# Shaping a nanobody against YqfC

The starting design is a nanobody that sits against strands and the N-terminal stretch of sporulation protein YqfC from Blautia, using all three CDR loops and part of its framework. Every structure and every effect on binding described here comes from computation, not experiment.

Target sequence: MEKRLNWKDNLVKAAGIPEDLAYGQPVVTVTGHRRAVIQNYRGILLYTSEKLVLRTSHGIVTVCGKDLQILSYCGDEMEITGWIGDIHLG

Starting nanobody: QVQLQESGGGLVQAGGSLRLSCAASGRTSILLRMGWFRQAPGKEREFVAAVFWGGGNTYNADSVKGRFTISRDNAKNTVSLQMNSLKPEDTAVYYCAAERLGTRGDEGPDYWGQGTQVTVSS

In silico complex, binder last:
């Protein structure tokens, strides 16, 4: 059965950049210890306040810290806040 | 498999309050988030509120902001929806919903409860 409902009625969906421009690699952008944006992930394997584990086409991205929160995401991009201590690219 | 069971619905006068509860059972370790949708007679099911299981942050639909508060209790595998300042427009069947880990997180709920009726009389 196809899922057609989303978790936010007013979530702004950016016009998607066609995936034919994506090279399949994860892109992680970190601003200090408080914010990260992860692009081109394929799945969320674990999410706790101390650890976020993402599957990508090029391995596992692990974010470790404190008070981690998924702030928003749309399409192929996720924004995370909290205290970010480590980012591991597996 | 995850099973969801709602409780707490009923009849209430406009301006009143109700608290809904949703218990999750089964493989709850696979949950990314839980929340509530509602469906009024003759309308499509619509989002009400959600909470991420891991981070605890919450999101509400604009129509209920300031009036409804979602909360979670990970130890009991439950989420609750405190509904204050109820209006007749809030009359609907309220459904608990959950989304599993392993997806990109933008596909919507994987699991649904059977629903609980909330009726707000004027």
């Amino acid at each position: 059965m196809e899922k057609r409902l989303n978790w936010k009625d007013n979530l702004v969906k950016a016009a998607g950049i066609p995936e034919d421009l994506a090279y399949g690699q994860p892109v992680v952008t970190v601003t200090g210890h408080r914010r990260a944006v992860i692009q081109n992930y394929r799945g969320i394997l674990l999410y706790t306040s101390e650890k976020l584990v993402l599957r990508t086409s090029h391995g596992i991205v692990t974010v470790c810290g404190k008070d981690l929160q998924i702030l928003s995401y749309c399409g192929d991009e996720m924004e995370i806040t909290g205290w970010i201590g480590d980012i591991h690219l597996g | 498999q995850v099973q969801l069971q709602e409780s707490g619905g009923g009849l209430v006068q406009a301006g009143g309050s109700l608290r809904l509860s949703c218990a999750a059972s089964g493989r709850t370790s696979i949950l990314l988030r839980m929340g509530w949708f509602r469906q009024a007679p003759g309308k499509e099911r619509e989002f009400v509120a959600a909470v991420f299981w891991g981070g605890g942050n919450t999101y509400n639909a604009d129509s209920v902001k300031g009036r409804f508060t979602i909360s979670r209790d990970n130890a009991k595998n439950t989420v609750s929806l405190q509904m204050n300042s109820l209006k007749p427009e809030d009359t609907a069947v309220y459904y608990c919903a959950a989304e599993r880990l392993g997806t990109r997180g933008d596909e919507g709920p994987d699991y649904w409860g059977q629903g609980t009726q909330v009726t707000v009389s004027s």

Numbering runs sequentially along each chain, rather than by an antibody scheme. In the binder's CDR3, Gly102 and Thr103 form backbone hydrogen bonds with the backbone of target Ile44. In CDR2, Phe52 rests against target Tyr47, Ile70 and Tyr73. Binder Arg33, Phe37, Phe47, Ala50, Glu99 and Pro109 gather around target Trp7.

Each mutant is built on the best design so far, called the reference, and compared with it. All edits are in the binder.

## Around target Trp7 and Ile44

The p.Glu99Asp mutant is predicted to bind about as well as the reference. Both glutamate and the shorter aspartate lie against target Trp7 and hydrogen-bond to it, so either acid seems able to reach. Binder Gly108 adds a backbone bond to target Leu5 without evident benefit, and Glu99 stays.

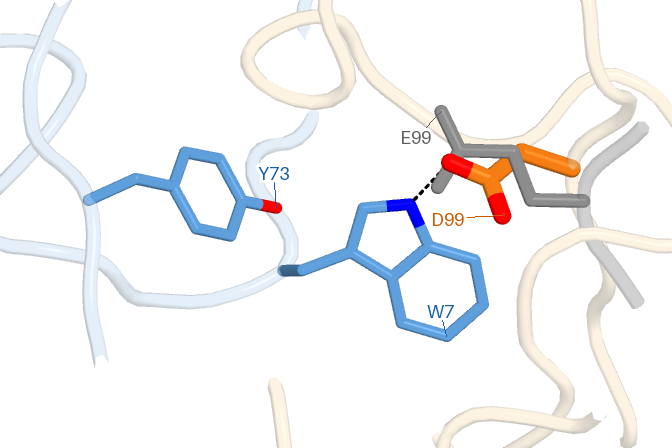
The p.Glu99Asp edit beside target Trp7 and Tyr73, with the old side chain gray, the new one orange and target residues blue. Throughout, dashed lines are the polar contacts of just the one model drawn; the description keeps to bonds found in a majority of the models.

After p.Leu32Ala, the binder is expected to hold the target more loosely than the reference does. Leu32 in CDR1 leans on target Ile44, a hydrophobic contact that alanine is probably too short to make. The mutant has no reliable modelled pose to confirm this.

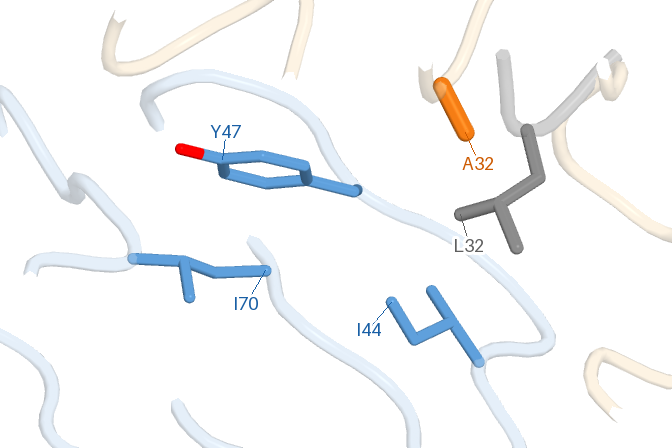
The p.Leu32Ala edit with target Ile44, Tyr47 and Ile70.

The edit p.Glu99Lys likely makes a looser binder, according to the prediction. No dependable pose emerges, but lysine reverses the charge and cannot accept a hydrogen bond from the ring NH of target Trp7, as glutamate and aspartate can.

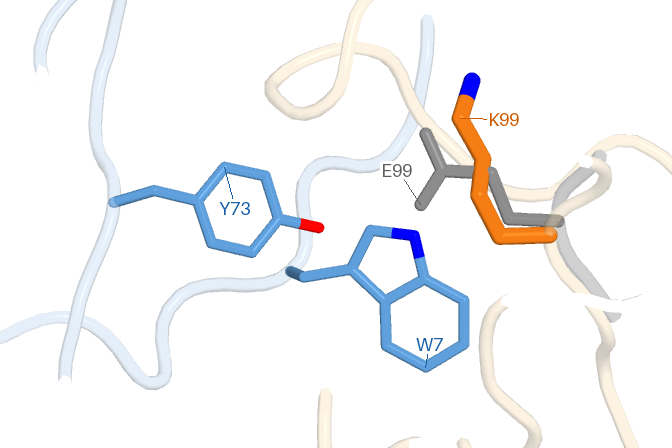
The p.Glu99Lys edit with target Trp7 and Tyr73.

The computed outcome of p.Ala97Met is essentially no change in binding. Ala97 grazes target Trp7, whereas methionine finds no lasting partner and the binder shifts. Binder Asp106 gains a hydrogen bond to the backbone of target Gly75, perhaps offsetting the packing that binder Arg33 and Phe37 lose along the target's N-terminal stretch. The starting design remains the reference.

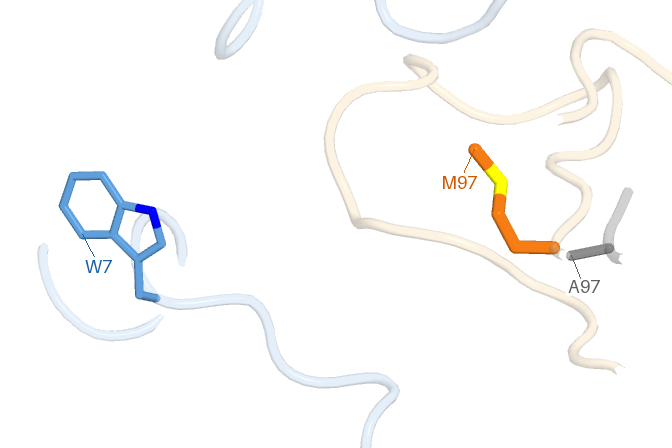
The p.Ala97Met edit with target Trp7.

## CDR3 along the target's strands

Under p.Gly105Leu, predicted affinity moves upward. Glycine offers only a backbone hydrogen bond to target Tyr73. Leucine bonds through its backbone to target Tyr41 instead, and settles its side chain among target Ile44, Ile70, Tyr73 and Met78. Covering this hydrophobic patch plausibly outweighs the contacts lost by binder Phe52, Gly55 and Arg104. This mutant becomes the reference.

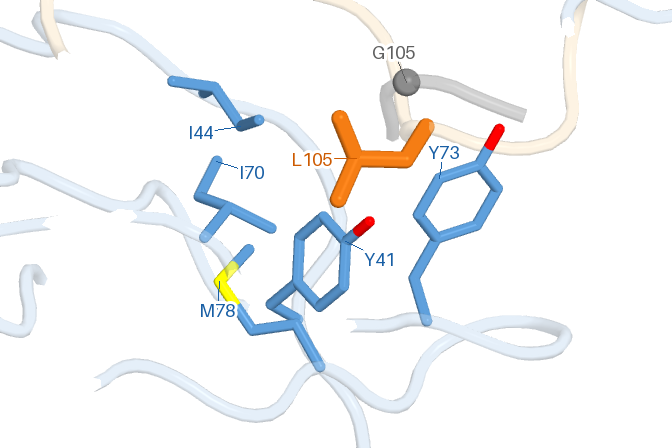
The p.Gly105Leu edit with target Tyr41, Ile44, Ile70, Tyr73 and Met78.

What p.Gly102Arg and p.Arg104Ser do together is sharply reduce predicted binding. In the reference, the Gly102 backbone bonds to target Ile44 and Arg55, while binder Arg104 lies along target Tyr41, Arg42 and Asp76. The mutant cannot be placed with confidence. A new arginine near target Arg55 could be repelled, and serine could forfeit packing, but the two effects cannot be separated.

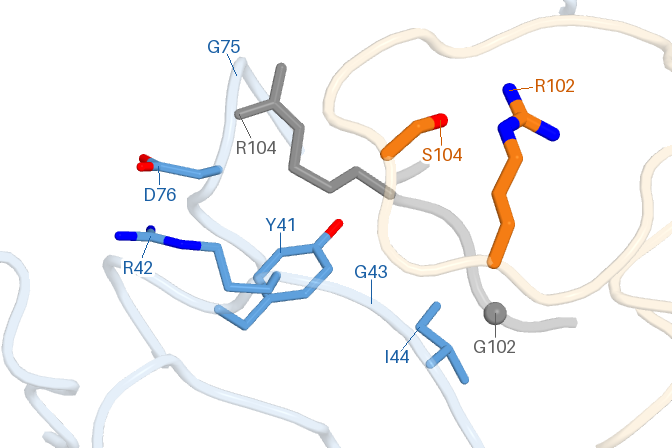
The p.Gly102Arg and p.Arg104Ser mutant laid onto the earlier pose, with target Tyr41, Arg42, Ile44 and Asp76.

## CDR2 and its neighbors

Set against the reference, the p.Ala50Val mutant is predicted to bind far worse. Ala50 sits directly against target Trp7, and valine yields no trustworthy pose. Branching right next to the backbone may fit badly here, though the contacts do not establish a cause.

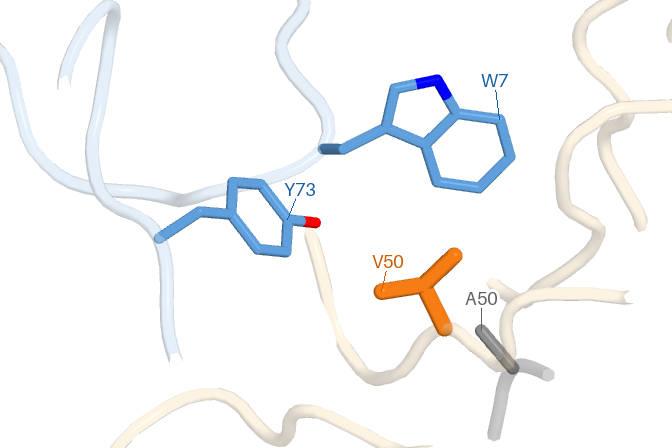
The p.Ala50Val edit with target Trp7 and Tyr73.

After p.Gly55His, the modelled binder grips the target more tightly than the reference does. Glycine only skims the surface. Histidine lies across target Tyr47, Thr48 and Ser49, pairs backbone to backbone with that tyrosine, and hydrogen-bonds to the backbone of target Leu68. A ring that can both pack and bond seems to suit this partly polar site, even though binder Leu32, Phe52 and Asn57 give up contacts. His55 is carried forward.

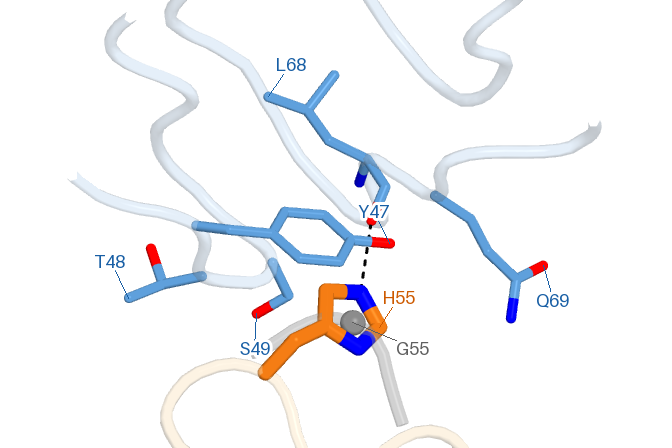
The p.Gly55His edit with target Tyr47, Thr48, Ser49, Leu68 and Gln69.

## Across the CDR2 and CDR3 surface

The edit p.Gly102Leu is predicted to make a much looser binder. Leucine keeps the backbone pairing with target Ile44 and touches target Leu45, but glycine's bond to target Arg55 disappears. Binder Arg33 also loses its bond to target Tyr73, and binder Arg104 approaches the like-charged target Arg42. The loop may need glycine's small size or flexibility here.

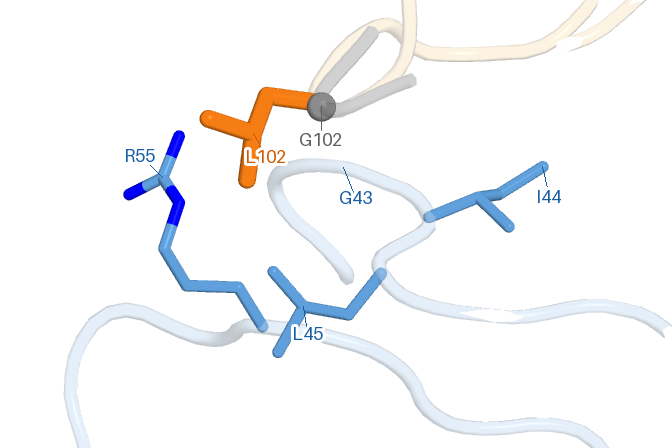
The p.Gly102Leu edit with target Gly43, Ile44, Leu45 and Arg55.

The computed outcome of p.Gly54Tyr with p.Glu99Asp is an improvement in binding. Tyr54, like glycine, only brushes target Tyr47 and Thr48, and Asp99 preserves the contacts with target Trp7. New hydrogen bonds appear elsewhere, from binder His55 to target Tyr47 and from binder Tyr59 to target Tyr73. Asp99 alone is neutral in the starting design, which hints at an indirect effect of Tyr54 without isolating it. Both edits enter the reference.

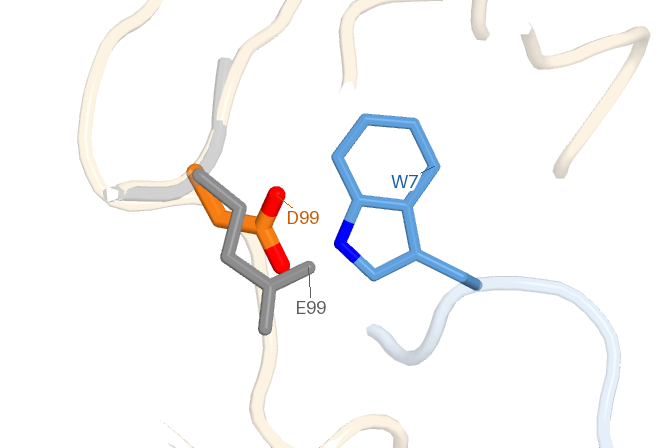
The p.Glu99Asp edit with target Trp7.

Under p.Gly102Glu and p.Asp106Ser, expected affinity moves downward. Glu102, like leucine before it, reaches target Leu45 but lacks the bond to target Arg55. Ser106 retains aspartate's contacts with target Tyr73 and Gly75 while dropping a backbone bond to target Arg4. Either loss could matter, and a new salt bridge from binder Arg104 to target Asp76 apparently fails to compensate.

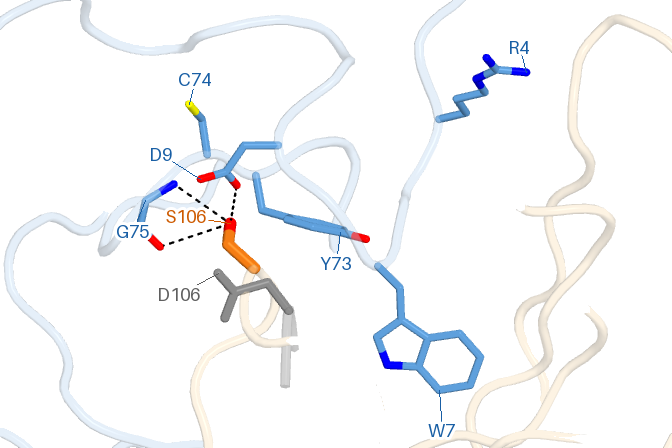
The p.Asp106Ser edit with target Arg4, Tyr73, Cys74 and Gly75.

What p.Tyr59Phe does is leave predicted binding about where it was. Removing the hydroxyl ends the hydrogen bond to target Tyr73, and the ring leaves target Lys8 for glancing contact with target Ile70 and Leu71. A new bond from binder Asn57 to target Tyr47 may make up the difference. Tyr59 stays.

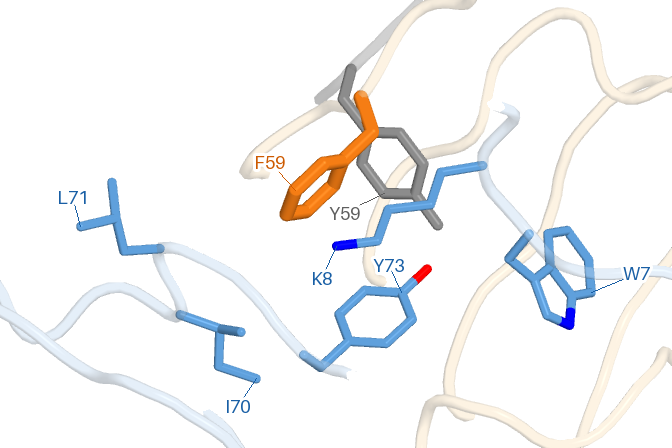
The p.Tyr59Phe edit with target Lys8, Ile70, Leu71 and Tyr73.

The p.Leu101Ser mutant is computed to bind worse than the reference. Leu101 lightly touches target Ile44, Leu45 and Leu46. Serine hydrogen-bonds to the backbone of target Leu45, but binder Asp106 loses its bond to target Gly75. Even loose nonpolar cover may serve this greasy stretch better than a small polar group.

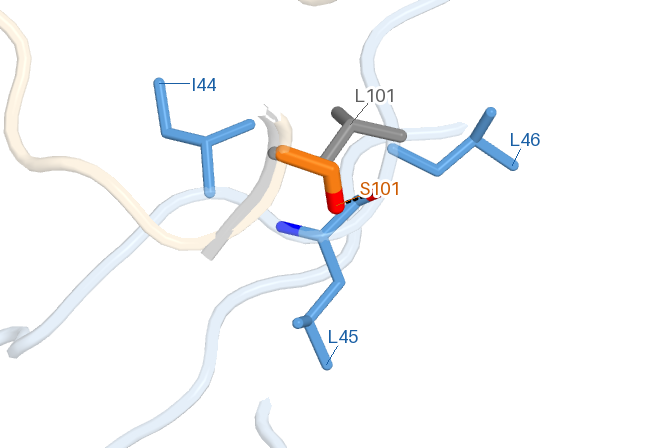
The p.Leu101Ser edit with target Ile44, Leu45 and Leu46.

After p.Arg104Trp and p.Leu105Asn, the binder is expected to hold on far more loosely than the reference. No convincing pose is found, so only the old contacts offer clues. Asparagine is a polar substitute for a leucine nestled against target Ile44, Ile70 and Tyr73, and rigid tryptophan may not follow arginine's path along target Tyr41, Arg42 and Asp76.

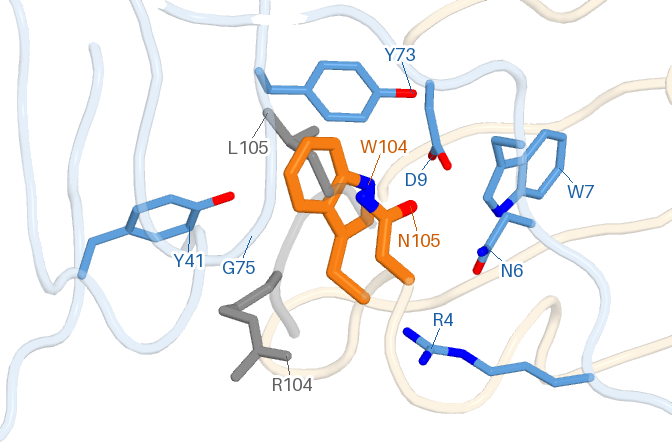
The p.Arg104Trp and p.Leu105Asn mutant laid onto the earlier pose, with target Arg4, Trp7, Asp9, Tyr41 and Tyr73.

Together, p.Asp99Ala, p.Thr103Ser and p.Leu105Gly are predicted to make a much looser binder. The original residues engage target Trp7, the backbone of target Ile44 and the hydrophobic patch, respectively. The mutant's placement is uncertain. Removing both the acid and the leucine is plausibly costly, but no single edit can be blamed.

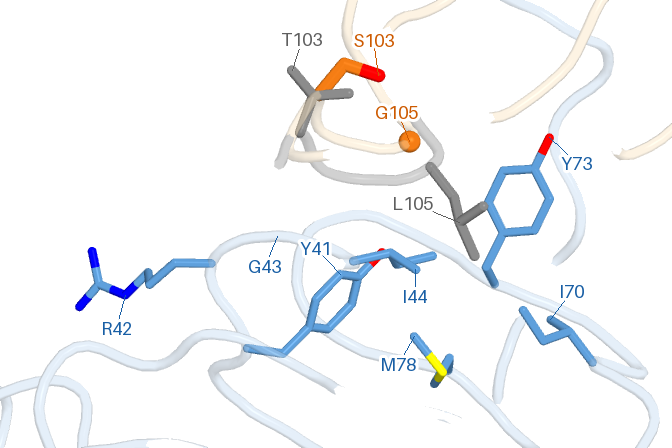
The p.Leu105Gly and p.Thr103Ser edits laid onto the earlier pose, with target Tyr41, Ile44, Ile70, Tyr73 and Met78.

## From target Gln69 to the N-terminal stretch

The modelled outcome of p.Ala50Trp, p.Tyr54Gln and p.Asn57Gln is a gain in binding. Where Asn57 makes only faint contact, the longer Gln57 hydrogen-bonds to target Tyr47, Gln69 and the Ile70 backbone. Gln54 remains as peripheral as tyrosine. Trp50 gives up alanine's contact with target Trp7 and just grazes target Tyr73, so bulk alone cannot explain the valine result.

Binder Arg33 and Phe37 also leave target Trp7, while binder Arg104 gains a salt bridge to target Asp9 and nears target Arg42. Glutamine's reach is an appealing explanation, but the credit belongs to the set, and all three edits join the reference.

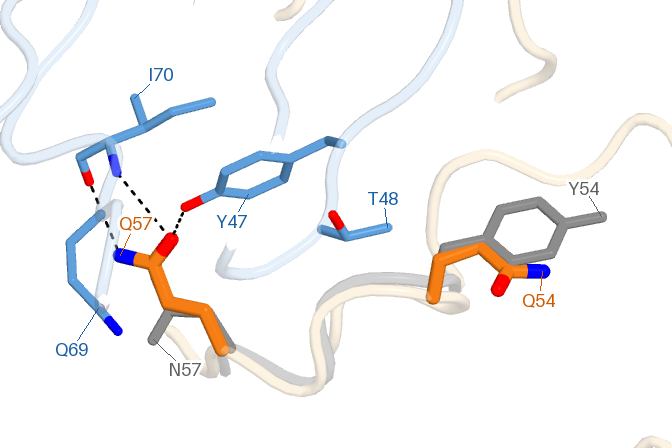
The p.Asn57Gln and p.Tyr54Gln edits with target Tyr47, Thr48, Gln69 and Ile70.

Under p.Leu101Ile, p.Leu105His and p.Glu107Thr, predicted affinity falls steeply. Ile101 still meets target Leu45, but His105 leaves the hydrophobic patch for target Tyr41, Arg42, Gly75 and Asp76. Thr107 loses glutamate's salt bridge to target Lys3 and backbone pairing with target Arg4. The binder shifts, and its Thr103 no longer bonds to target Ile44, suggesting that several anchors fail together.

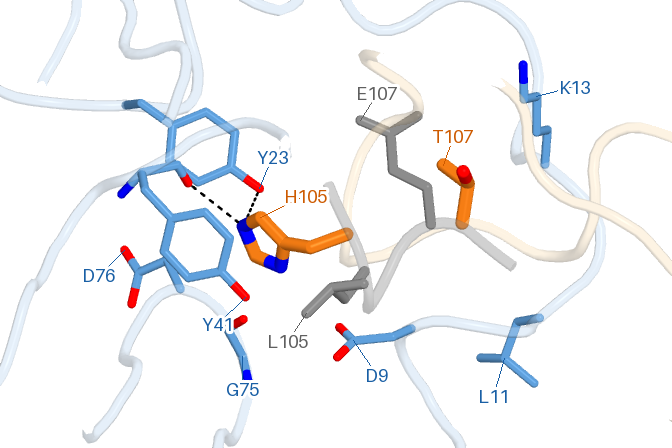
The p.Leu105His and p.Glu107Thr edits, with the old binder laid onto the new pose, near target Lys13, Tyr41, Gly75 and Asp76.

What p.Arg104Ile and p.Glu107Ile do is weaken computed binding. Their salt bridges, to target Asp9 and Lys3 respectively, vanish. Ile104 scarcely reaches the target, Ile107 keeps only the packing against target Leu5, and binder Thr103 again loses its backbone bond. Nonpolar side chains seem a poor match for these charged partners.

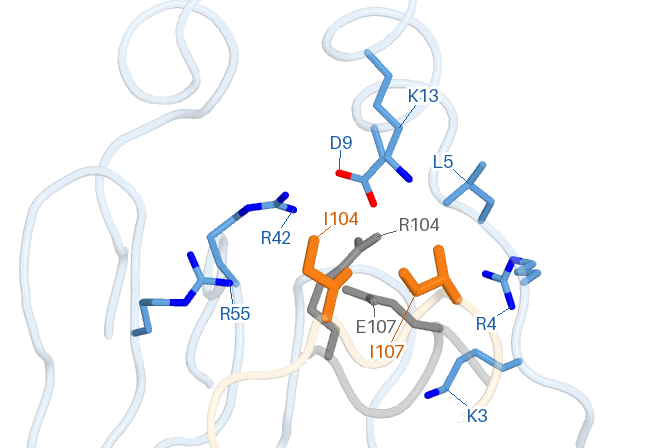
The p.Arg104Ile and p.Glu107Ile edits with target Lys3, Arg4, Leu5, Asp9 and Arg42.

The mutant with p.His55Ile and p.Gln57Asn is predicted to bind worse than the reference. Ile55 still covers target Tyr47, Thr48 and Ser49 but makes none of histidine's hydrogen bonds. Asn57 keeps the bond to target Tyr47 and loses those to target Gln69 and Ile70. With packing largely intact, the missing polar contacts are the likely cause.

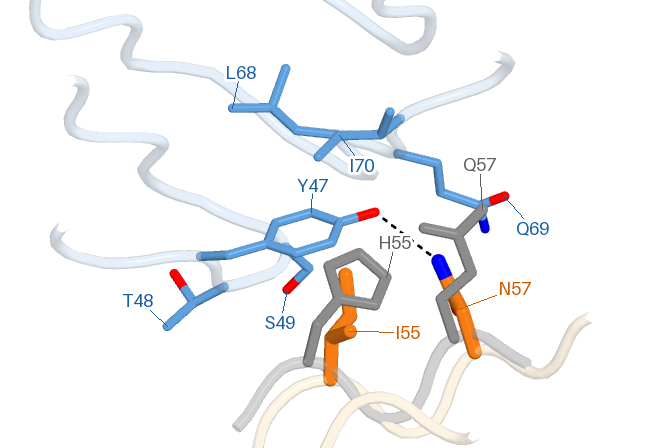
The p.His55Ile and p.Gln57Asn edits with target Tyr47, Thr48, Ser49, Leu68, Gln69 and Ile70.

## The whole interface

The best design carries p.Ala50Trp, p.Gly54Gln, p.Gly55His, p.Asn57Gln, p.Glu99Asp and p.Gly105Leu. It is predicted to bind far better than the starting design, and its interface is modelled with confidence.

Final nanobody: QVQLQESGGGLVQAGGSLRLSCAASGRTSILLRMGWFRQAPGKEREFVAWVFWQHGQTYNADSVKGRFTISRDNAKNTVSLQMNSLKPEDTAVYYCAADRLGTRLDEGPDYWGQGTQVTVSS

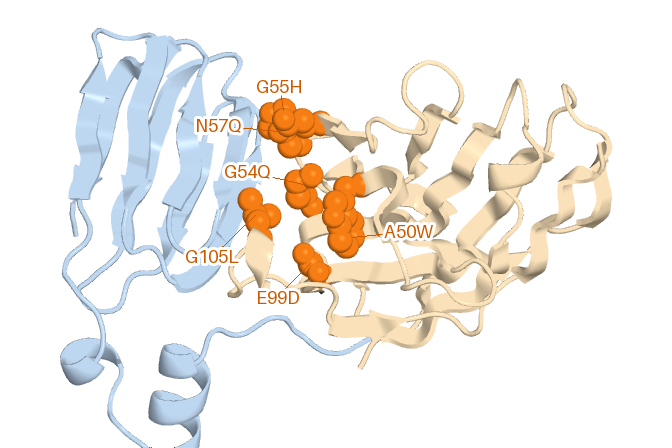
The final complex, with the target pale blue, the binder pale orange and side chains that differ from the start as orange spheres.

The predictions favor a CDR3 that pairs its backbone with target Ile44 through Gly102 and Thr103, and places leucine at 105 against target Ile44, Ile70 and Tyr73. Leucines at binder positions 32 and 101 supply nonpolar cover nearby. In CDR2, they favor side chains that both reach and hydrogen-bond around target Tyr47 and Gln69: His55, which helps on its own, and Gln57, which is tested only alongside other edits. Toward the target's N-terminus, they favor complementary charges, with binder Arg104 facing target Asp9 and binder Glu107 facing target Lys3, again on evidence from combined edits. Either acid serves at binder position 99.

The changes to avoid in the binder, by these predictions, are replacing Gly102, trimming Leu32 or Leu101, and putting lysine at 99 or valine at 50. Combinations that make position 105 polar, remove the charges at 104 and 107, or strip hydrogen bonds from 55 and 57 are also disfavored.